Target, peroxisome assembly protein 22 from Kazachstania (possibly a single domain of it): MAPNSKQNGKLRLLGYGVAIAATIGTAAWLSWKSYVEENERKKVLESKQFRSRCIIVSKSIADIDDIEWATILHSPTVVVVVAPSVEFPDAASKVDSSDLYKVIHCETIAGVWACVKSLKKDELVVNSTDFTDGIPGDIARYAKHITDVQERDDITAVLAM

Starting design, a 64-residue minibinder: EIVFYYKKGINLEEYLEKKVKEEFPDKKLKSILIEKDDDGNLFLIATFEGEDPIIIYVFEVKEQ

Co-folded model of the target and the binder:
């Protein structure tokens, strides 16, 4: 098997390749890290009044027609995770095409939770009644706050901030 | 285990998108989202048509 060929399962593992200790490699790493850290500091300063959010768009939330998704997705600290078989109303909401990369479509419920766990946003917004088995018991380890809302008016208010 | 490397001075998003397409030629890539985990490690979430997203960790290319 060629080392660069596709291998199922290897891409699901968290891990580093070979640790790089070469001086040239270290200098390049430090330059990238400084750039990324500076951009992150600017994002935190711009969002002091807003927590980073992961919003799970399940059927009940997708069916609400007055959510201003274009405004929500313009925020640099928001990611939307779309539940399986749910149509995200990006065209009807006039979402900017440059913001659509923040919309993650999942084909399975397990994929939804895997995204939430990897993203680790400050707030998770979800309607647990849209999920037969509810919210996984360990999801609280991957979000500082879970906002579980069921009623239309509450959902609209949370998403409006 | 597959580890992606990048070189300083390129458009990282374009490069990683190309690398994902090369690694998964049988999948139809929709987008990538580049994020940083709690330990400061970079990863990407690759979104494909008709499949769950895949998470890939990313490391800086050594200049050698």

The site on the target combines nonpolar and aromatic side chains, including Val79, Tyr101, Ile104 and Leu119, with polar and charged ones, including His105, Glu107, Lys120 and Lys121. The binder meets it mainly through strands 2 and 3 and a loop. All structures and changes in binding here are predictions, not measurements. Each mutant carries substitutions in the binder and is compared with the reference, the best design so far.

## Mutant 1

Problem: What happens when E35L and E60L replace glutamates on strands 2 and 4 with leucines?

Solution: Predicted affinity falls. In the reference, Glu35 lies against target Leu119 and forms a salt bridge with Lys121, while Glu60 touches target Trp29. The mutant has no reliable pose. Losing the bridge may matter, but the substitutions are not tested separately.

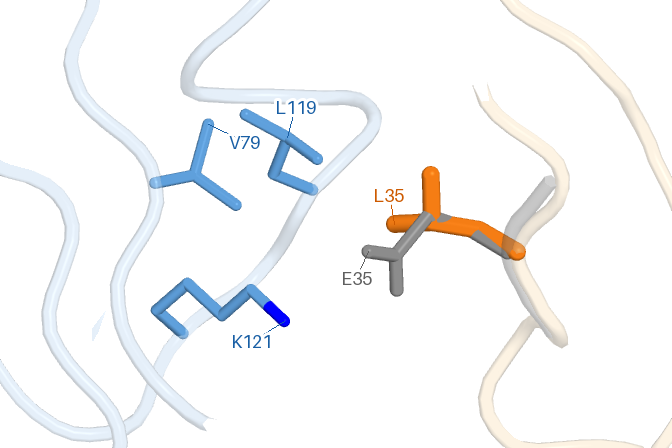
E35L overlaid on the reference pose near target Val79, Leu119 and Lys121, with the old side chain gray, the new orange and the target blue. Dashes in these pictures mark polar contacts in a single prediction; the text follows the consensus of the predictions, so the two can differ.

## Mutant 2

Problem: How do L12T in helix 1 and K36Q in strand 2 fare?

Solution: The score is essentially unchanged, and the reference stays. Thr12 gives up leucine's contact with target Trp32, position 36 holds no lasting contact either way, and the pose shifts. The Trp32 contact appears dispensable.

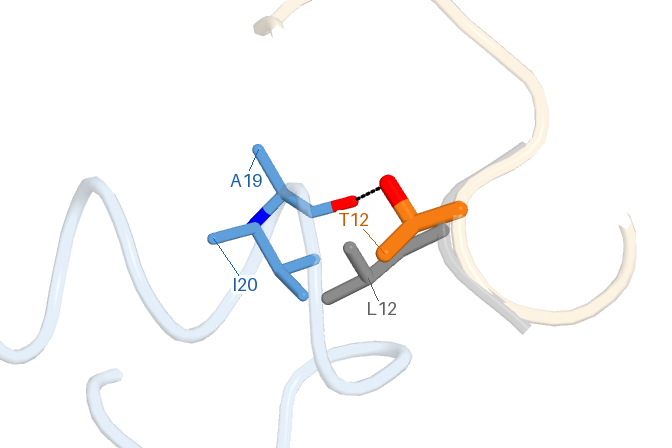
L12T near target Ala19 and Ile20, with the old binder overlaid on the new pose.

## Mutant 3

Problem: What follows from F24Q in a loop, K36Y in strand 2 and F43Y in strand 3?

Solution: This mutant is inferior by the score. Of the original residues, only Phe43 steadily engages the target, at Ser118. An added hydroxyl might fit poorly there, but without a dependable pose the cause stays open.

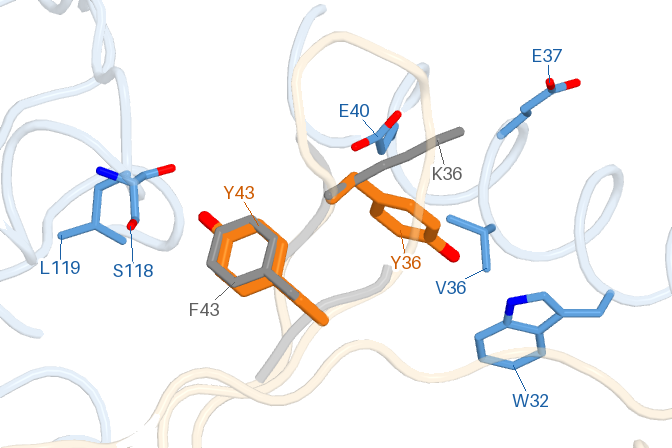
K36Y and F43Y overlaid on the reference pose, with target Val36, Glu40, Ser118 and Leu119.

## Mutant 4

Problem: K30R exchanges one positive side chain for another on strand 2. Does it matter?

Solution: Predicted affinity rises sharply, and this becomes the reference. Lys30 only grazes target His105, whereas Arg30 rests against it and makes a hydrogen bond, in a shifted pose. Arginine's flat guanidinium group probably offers the ring more surface and better-placed donors.

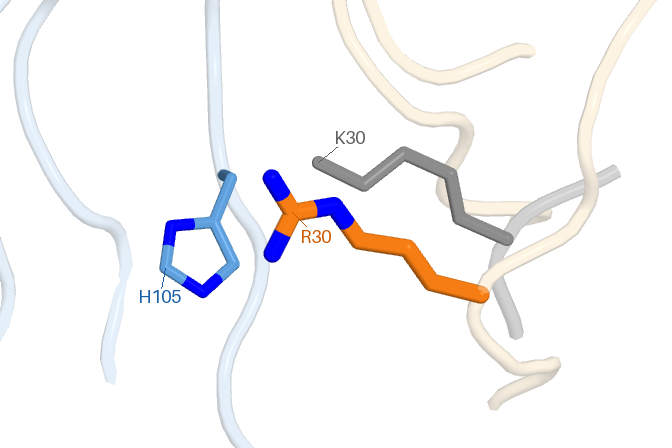
K30R beside target His105.

## Mutant 5

Problem: What comes of I10V in a loop and K36P in strand 2?

Solution: The mutant is superior by the score, and both substitutions carry forward. Lys36's faint contacts with target Val36 and Glu40 disappear, and neither new residue finds a steady partner. The pose is different, perhaps because proline restricts the backbone, but the contacts do not explain the gain.

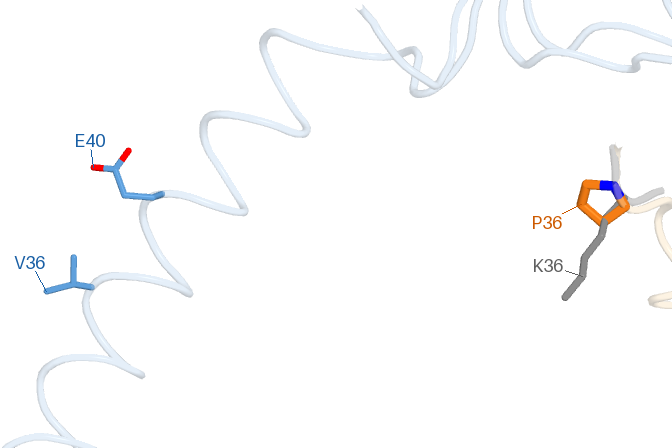
K36P with target Val36 and Glu40.

## Mutant 6

Problem: Where do I32V in strand 2 and D52Y in a loop take the design?

Solution: Predicted affinity falls steeply. Ile32 merely brushes target Tyr101, but Asp52 hydrogen-bonds to target Thr108 and to the backbone of Glu107 and Thr108. The mutant cannot be placed with confidence. Bulky tyrosine probably cannot reproduce a small carboxylate's grip on that loop.

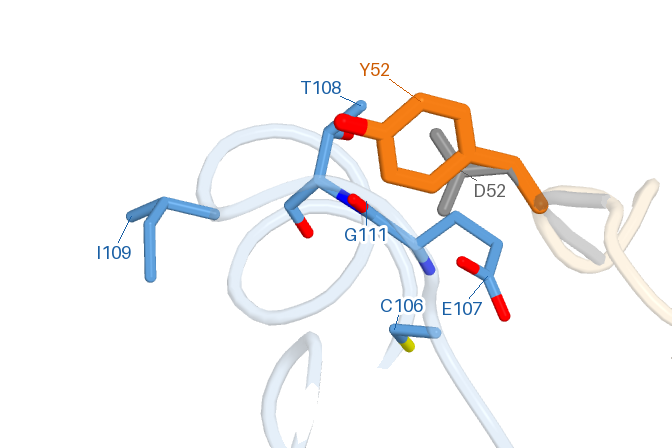
D52Y overlaid on the reference pose near target Cys106, Glu107 and Thr108.

## Mutant 7

Problem: What do I32V, I45F and I55D do across strands 2, 3 and 4?

Solution: The result is far inferior by the score, with no trustworthy pose. Ile45 nestles against target Ile104 and Leu119, Ile55 skims target Ala114 and Ser118, and Ile32 is marginal. Crowding by phenylalanine or burial of aspartate's charge could each spoil this largely nonpolar patch.

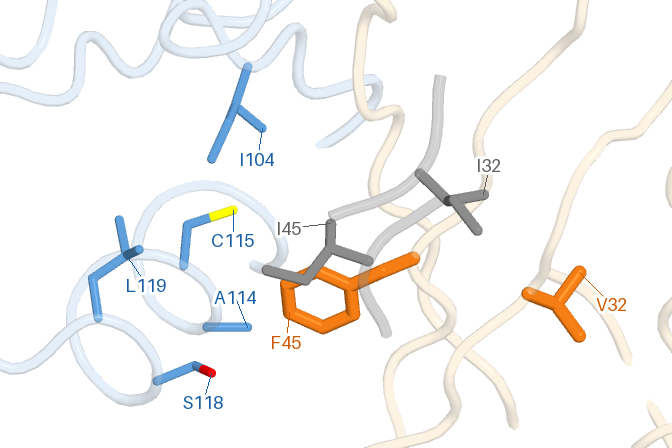
I45F and I32V, with target Ile104, Cys115 and Leu119.

## Mutant 8

Problem: How does the design respond to E35K in strand 2 and G50D in a loop?

Solution: Predicted affinity falls a long way, and no convincing pose emerges. Lysine puts a positive charge where Glu35 pairs with target Lys121, and aspartate puts a negative one where Gly50 grazes target Glu107. Repulsion is plausible at both places.

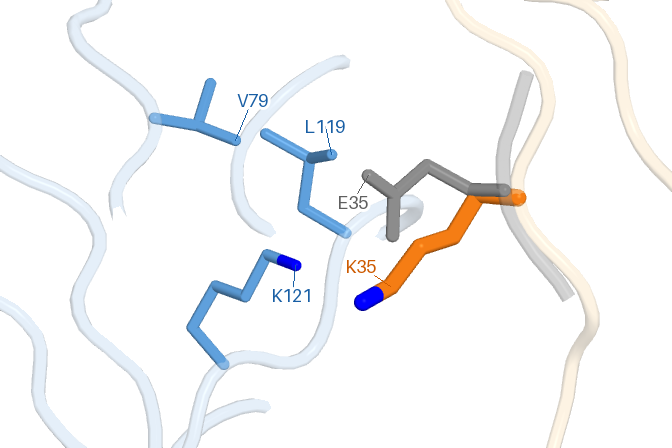
E35K overlaid on the reference pose near target Val79, Leu119 and Lys121.

## Mutant 9

Problem: What is the effect of E13R in helix 1 with T47S in strand 3?

Solution: Predicted affinity rises, giving a new reference. Glu13 has no steady partner, but Arg13 forms a salt bridge with target Glu40 and leans on Tyr101. Ser47 trades threonine's packing against target His105 for light contact with Val103 through His105. As the pose shifts, binder Tyr6 and Leu12 reach target Arg41, and binder Leu33 reaches target Ile104. The bridge is an attractive explanation, though neither substitution is isolated.

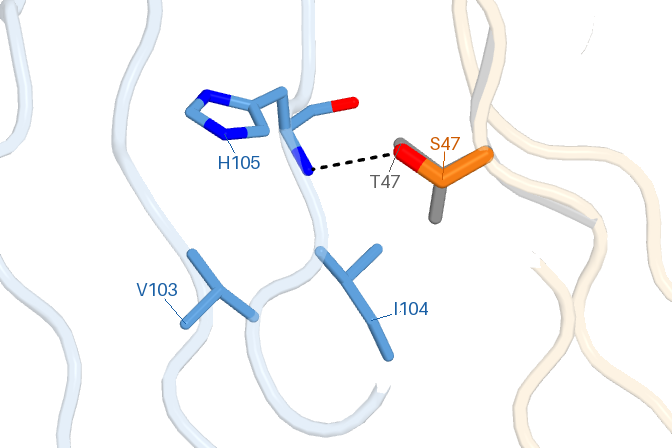
T47S near target Val103, Ile104 and His105, with the old binder overlaid on the new pose.

## Mutant 10

Problem: Do L33Y in strand 2 and F43M in strand 3 help or hurt?

Solution: The mutant is far inferior by the score. Tyr33 keeps leucine's target partners, Val79, Tyr101 and Ile104, and adds Lys102, Leu119 and a hydrogen bond to Lys121. Met43, like phenylalanine, meets target Ser118 and Leu119. These contacts do not account for the loss, although the different pose may reflect a poorer fit.

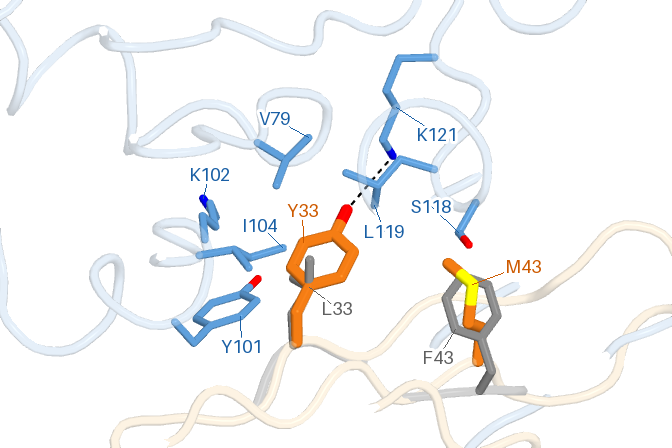
L33Y and F43M near target Tyr101, Leu119 and Lys121, with the old binder overlaid on the new pose.

## Mutant 11

Problem: What if R30Q and E35N put neutral amides on strand 2?

Solution: Predicted affinity falls heavily. Gln30 scarcely reaches target His105. Asn35 loses target Leu119 and has a hydrogen bond to Lys121 instead of a salt bridge. The pose shifts, separating binder Tyr6 and Leu12 from target Arg41, and binder Leu42 from target Leu45. Both length and charge may matter.

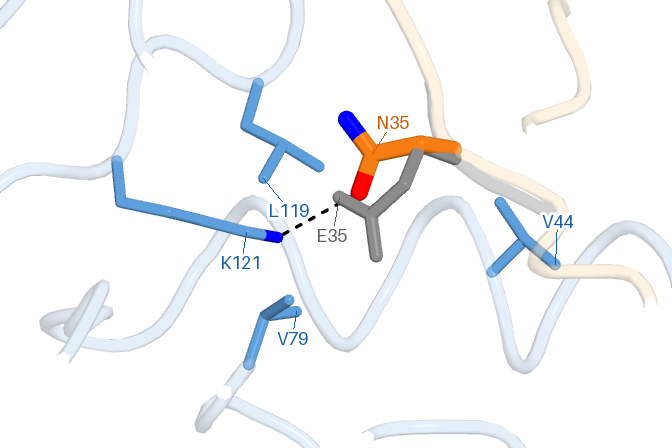
E35N with target Val44, Val79, Leu119 and Lys121.

## Mutant 12

Problem: How do R30K and P36E, both on strand 2, compare with the reference?

Solution: The pair is inferior by the score. Lys30 hardly meets target His105, and Glu36 lacks the packing that Pro36 by now makes against target Leu45 and Lys48. The shifted pose also sheds contacts with target Arg41 and Tyr101. Mutant 4 suggests that losing arginine contributes.

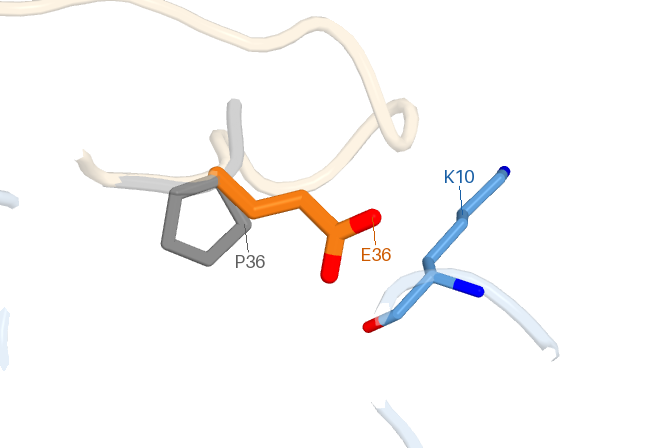
P36E near target Lys10, with the old binder overlaid on the new pose.

## Mutant 13

Problem: What do the loop substitutions V10E, N11P and E51N bring?

Solution: A large fall in predicted affinity, with the pose left uncertain. Asn11 makes a backbone hydrogen bond to target Glu37, which binder Val10 brushes, and Glu51 only skirts target His105 and Glu107. Proline has no backbone NH to donate and Glu10 may repel target Glu37, so either could be responsible.

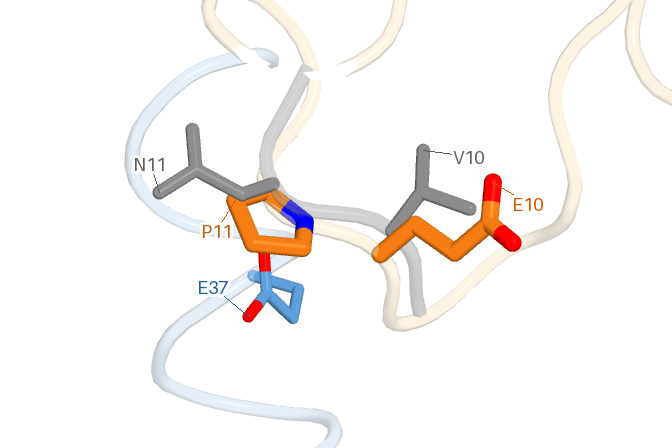
N11P and V10E overlaid on the reference pose near target Glu37.

## Mutant 14

Problem: Which way do V10M in a loop and E60A in strand 4 move the score?

Solution: The mutant is greatly inferior. In the current reference, Glu60 forms a salt bridge with target Arg41. Ala60 instead meets target Trp29 and Trp32 in a different pose, while Met10 loses valine's slight touch on target Glu37. The missing bridge is a likely contributor.

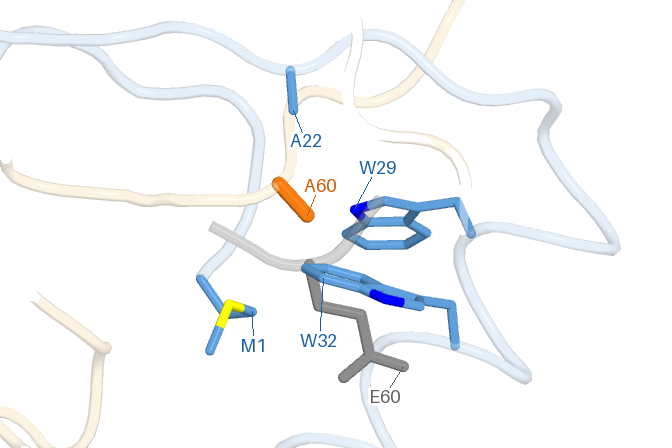
E60A near target Trp29 and Trp32, with the old binder overlaid on the new pose.

## Mutant 15

Problem: D38F and E60M place nonpolar side chains on strands 2 and 4. What results?

Solution: Predicted affinity falls sharply. Asp38 bridges to target Lys48 and Lys120, whereas Phe38 just grazes Lys120. Met60 swaps the bridge to target Arg41 for contact with Trp32, and the pose shifts. Nonpolar surface seems a poor replacement for these charge pairs.

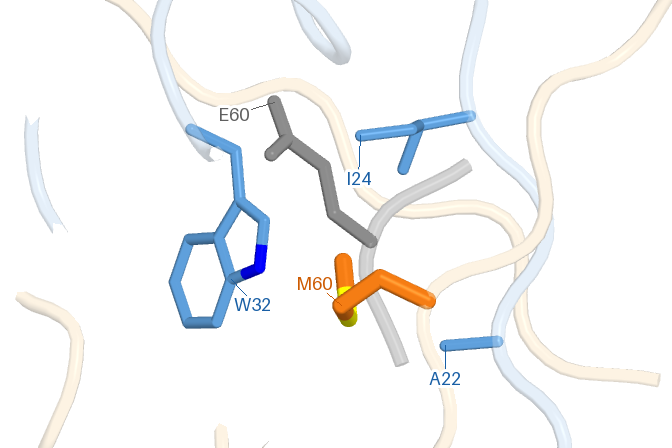
E60M near target Ala22, Ile24 and Trp32, with the old binder overlaid on the new pose.

## Mutant 16

Problem: What happens with N41E in strand 3, plus Y57K and F59R in strand 4?

Solution: The mutant is superior by the score and becomes the reference. Position 41 still only brushes target Leu45, positions 57 and 59 stay without steady partners, and binder Tyr6 loses its packing against target Arg41. Charged residues may suit exposed positions better than aromatics, but the contacts offer no explanation.

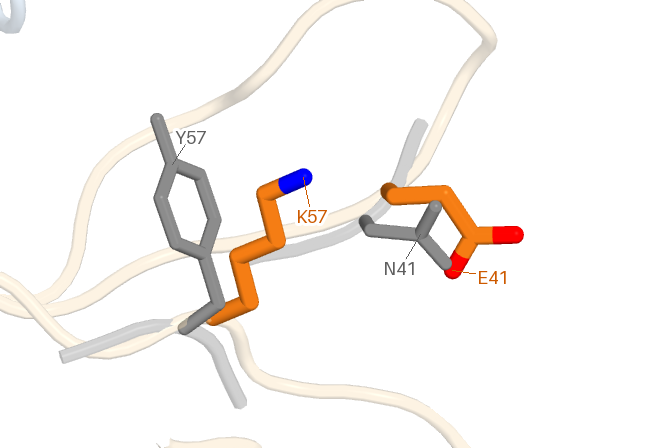
N41E and Y57K, with no target residue close enough to draw.

## What the target wants

The best design is mutant 16, far superior to the start by the score: EIVFYYKKGVNLREYLEKKVKEEFPDKKLRSILIEPDDDGELFLIASFEGEDPIIIKVREVKEQ

It carries I10V, E13R, K30R, K36P, N41E, T47S, Y57K and F59R.

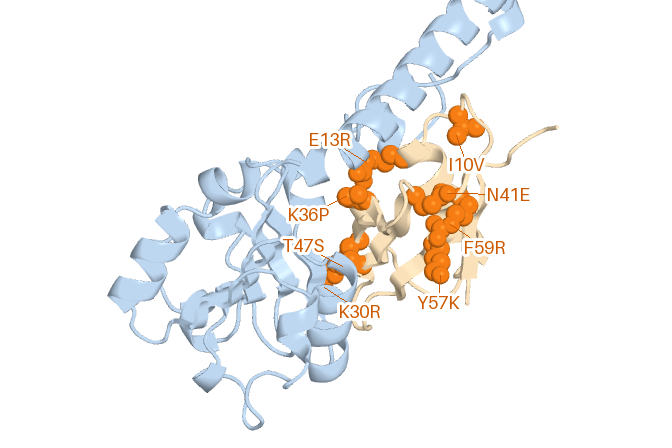
The final complex, with the target pale blue, the binder pale orange and side chains changed from the start as orange spheres.

The predictions favor a nonpolar center: binder Leu33, Phe43, Ile45 and Pro53 over the target surface formed by Val79, Tyr101, Ile104, Cys115 and Leu119. Binder Pro36 and Leu42 add packing around target Leu45.

Around this center, they favor arginine at binder position 30 against target His105, the only substitution tested alone. They also favor acidic side chains: Glu35 for target Lys121, Asp38 for target Lys48 and Lys120, and Asp52 for the target loop at Glu107 and Thr108. Binder Arg13 and Glu60 seem worth keeping, although their salt bridges are not among the final contacts.

The predictions argue against neutralizing or reversing those acidic groups, putting larger aromatics at binder positions 33 and 45, or adding charge beside the nonpolar center. Each of these cautions is inferred from mutants with several substitutions.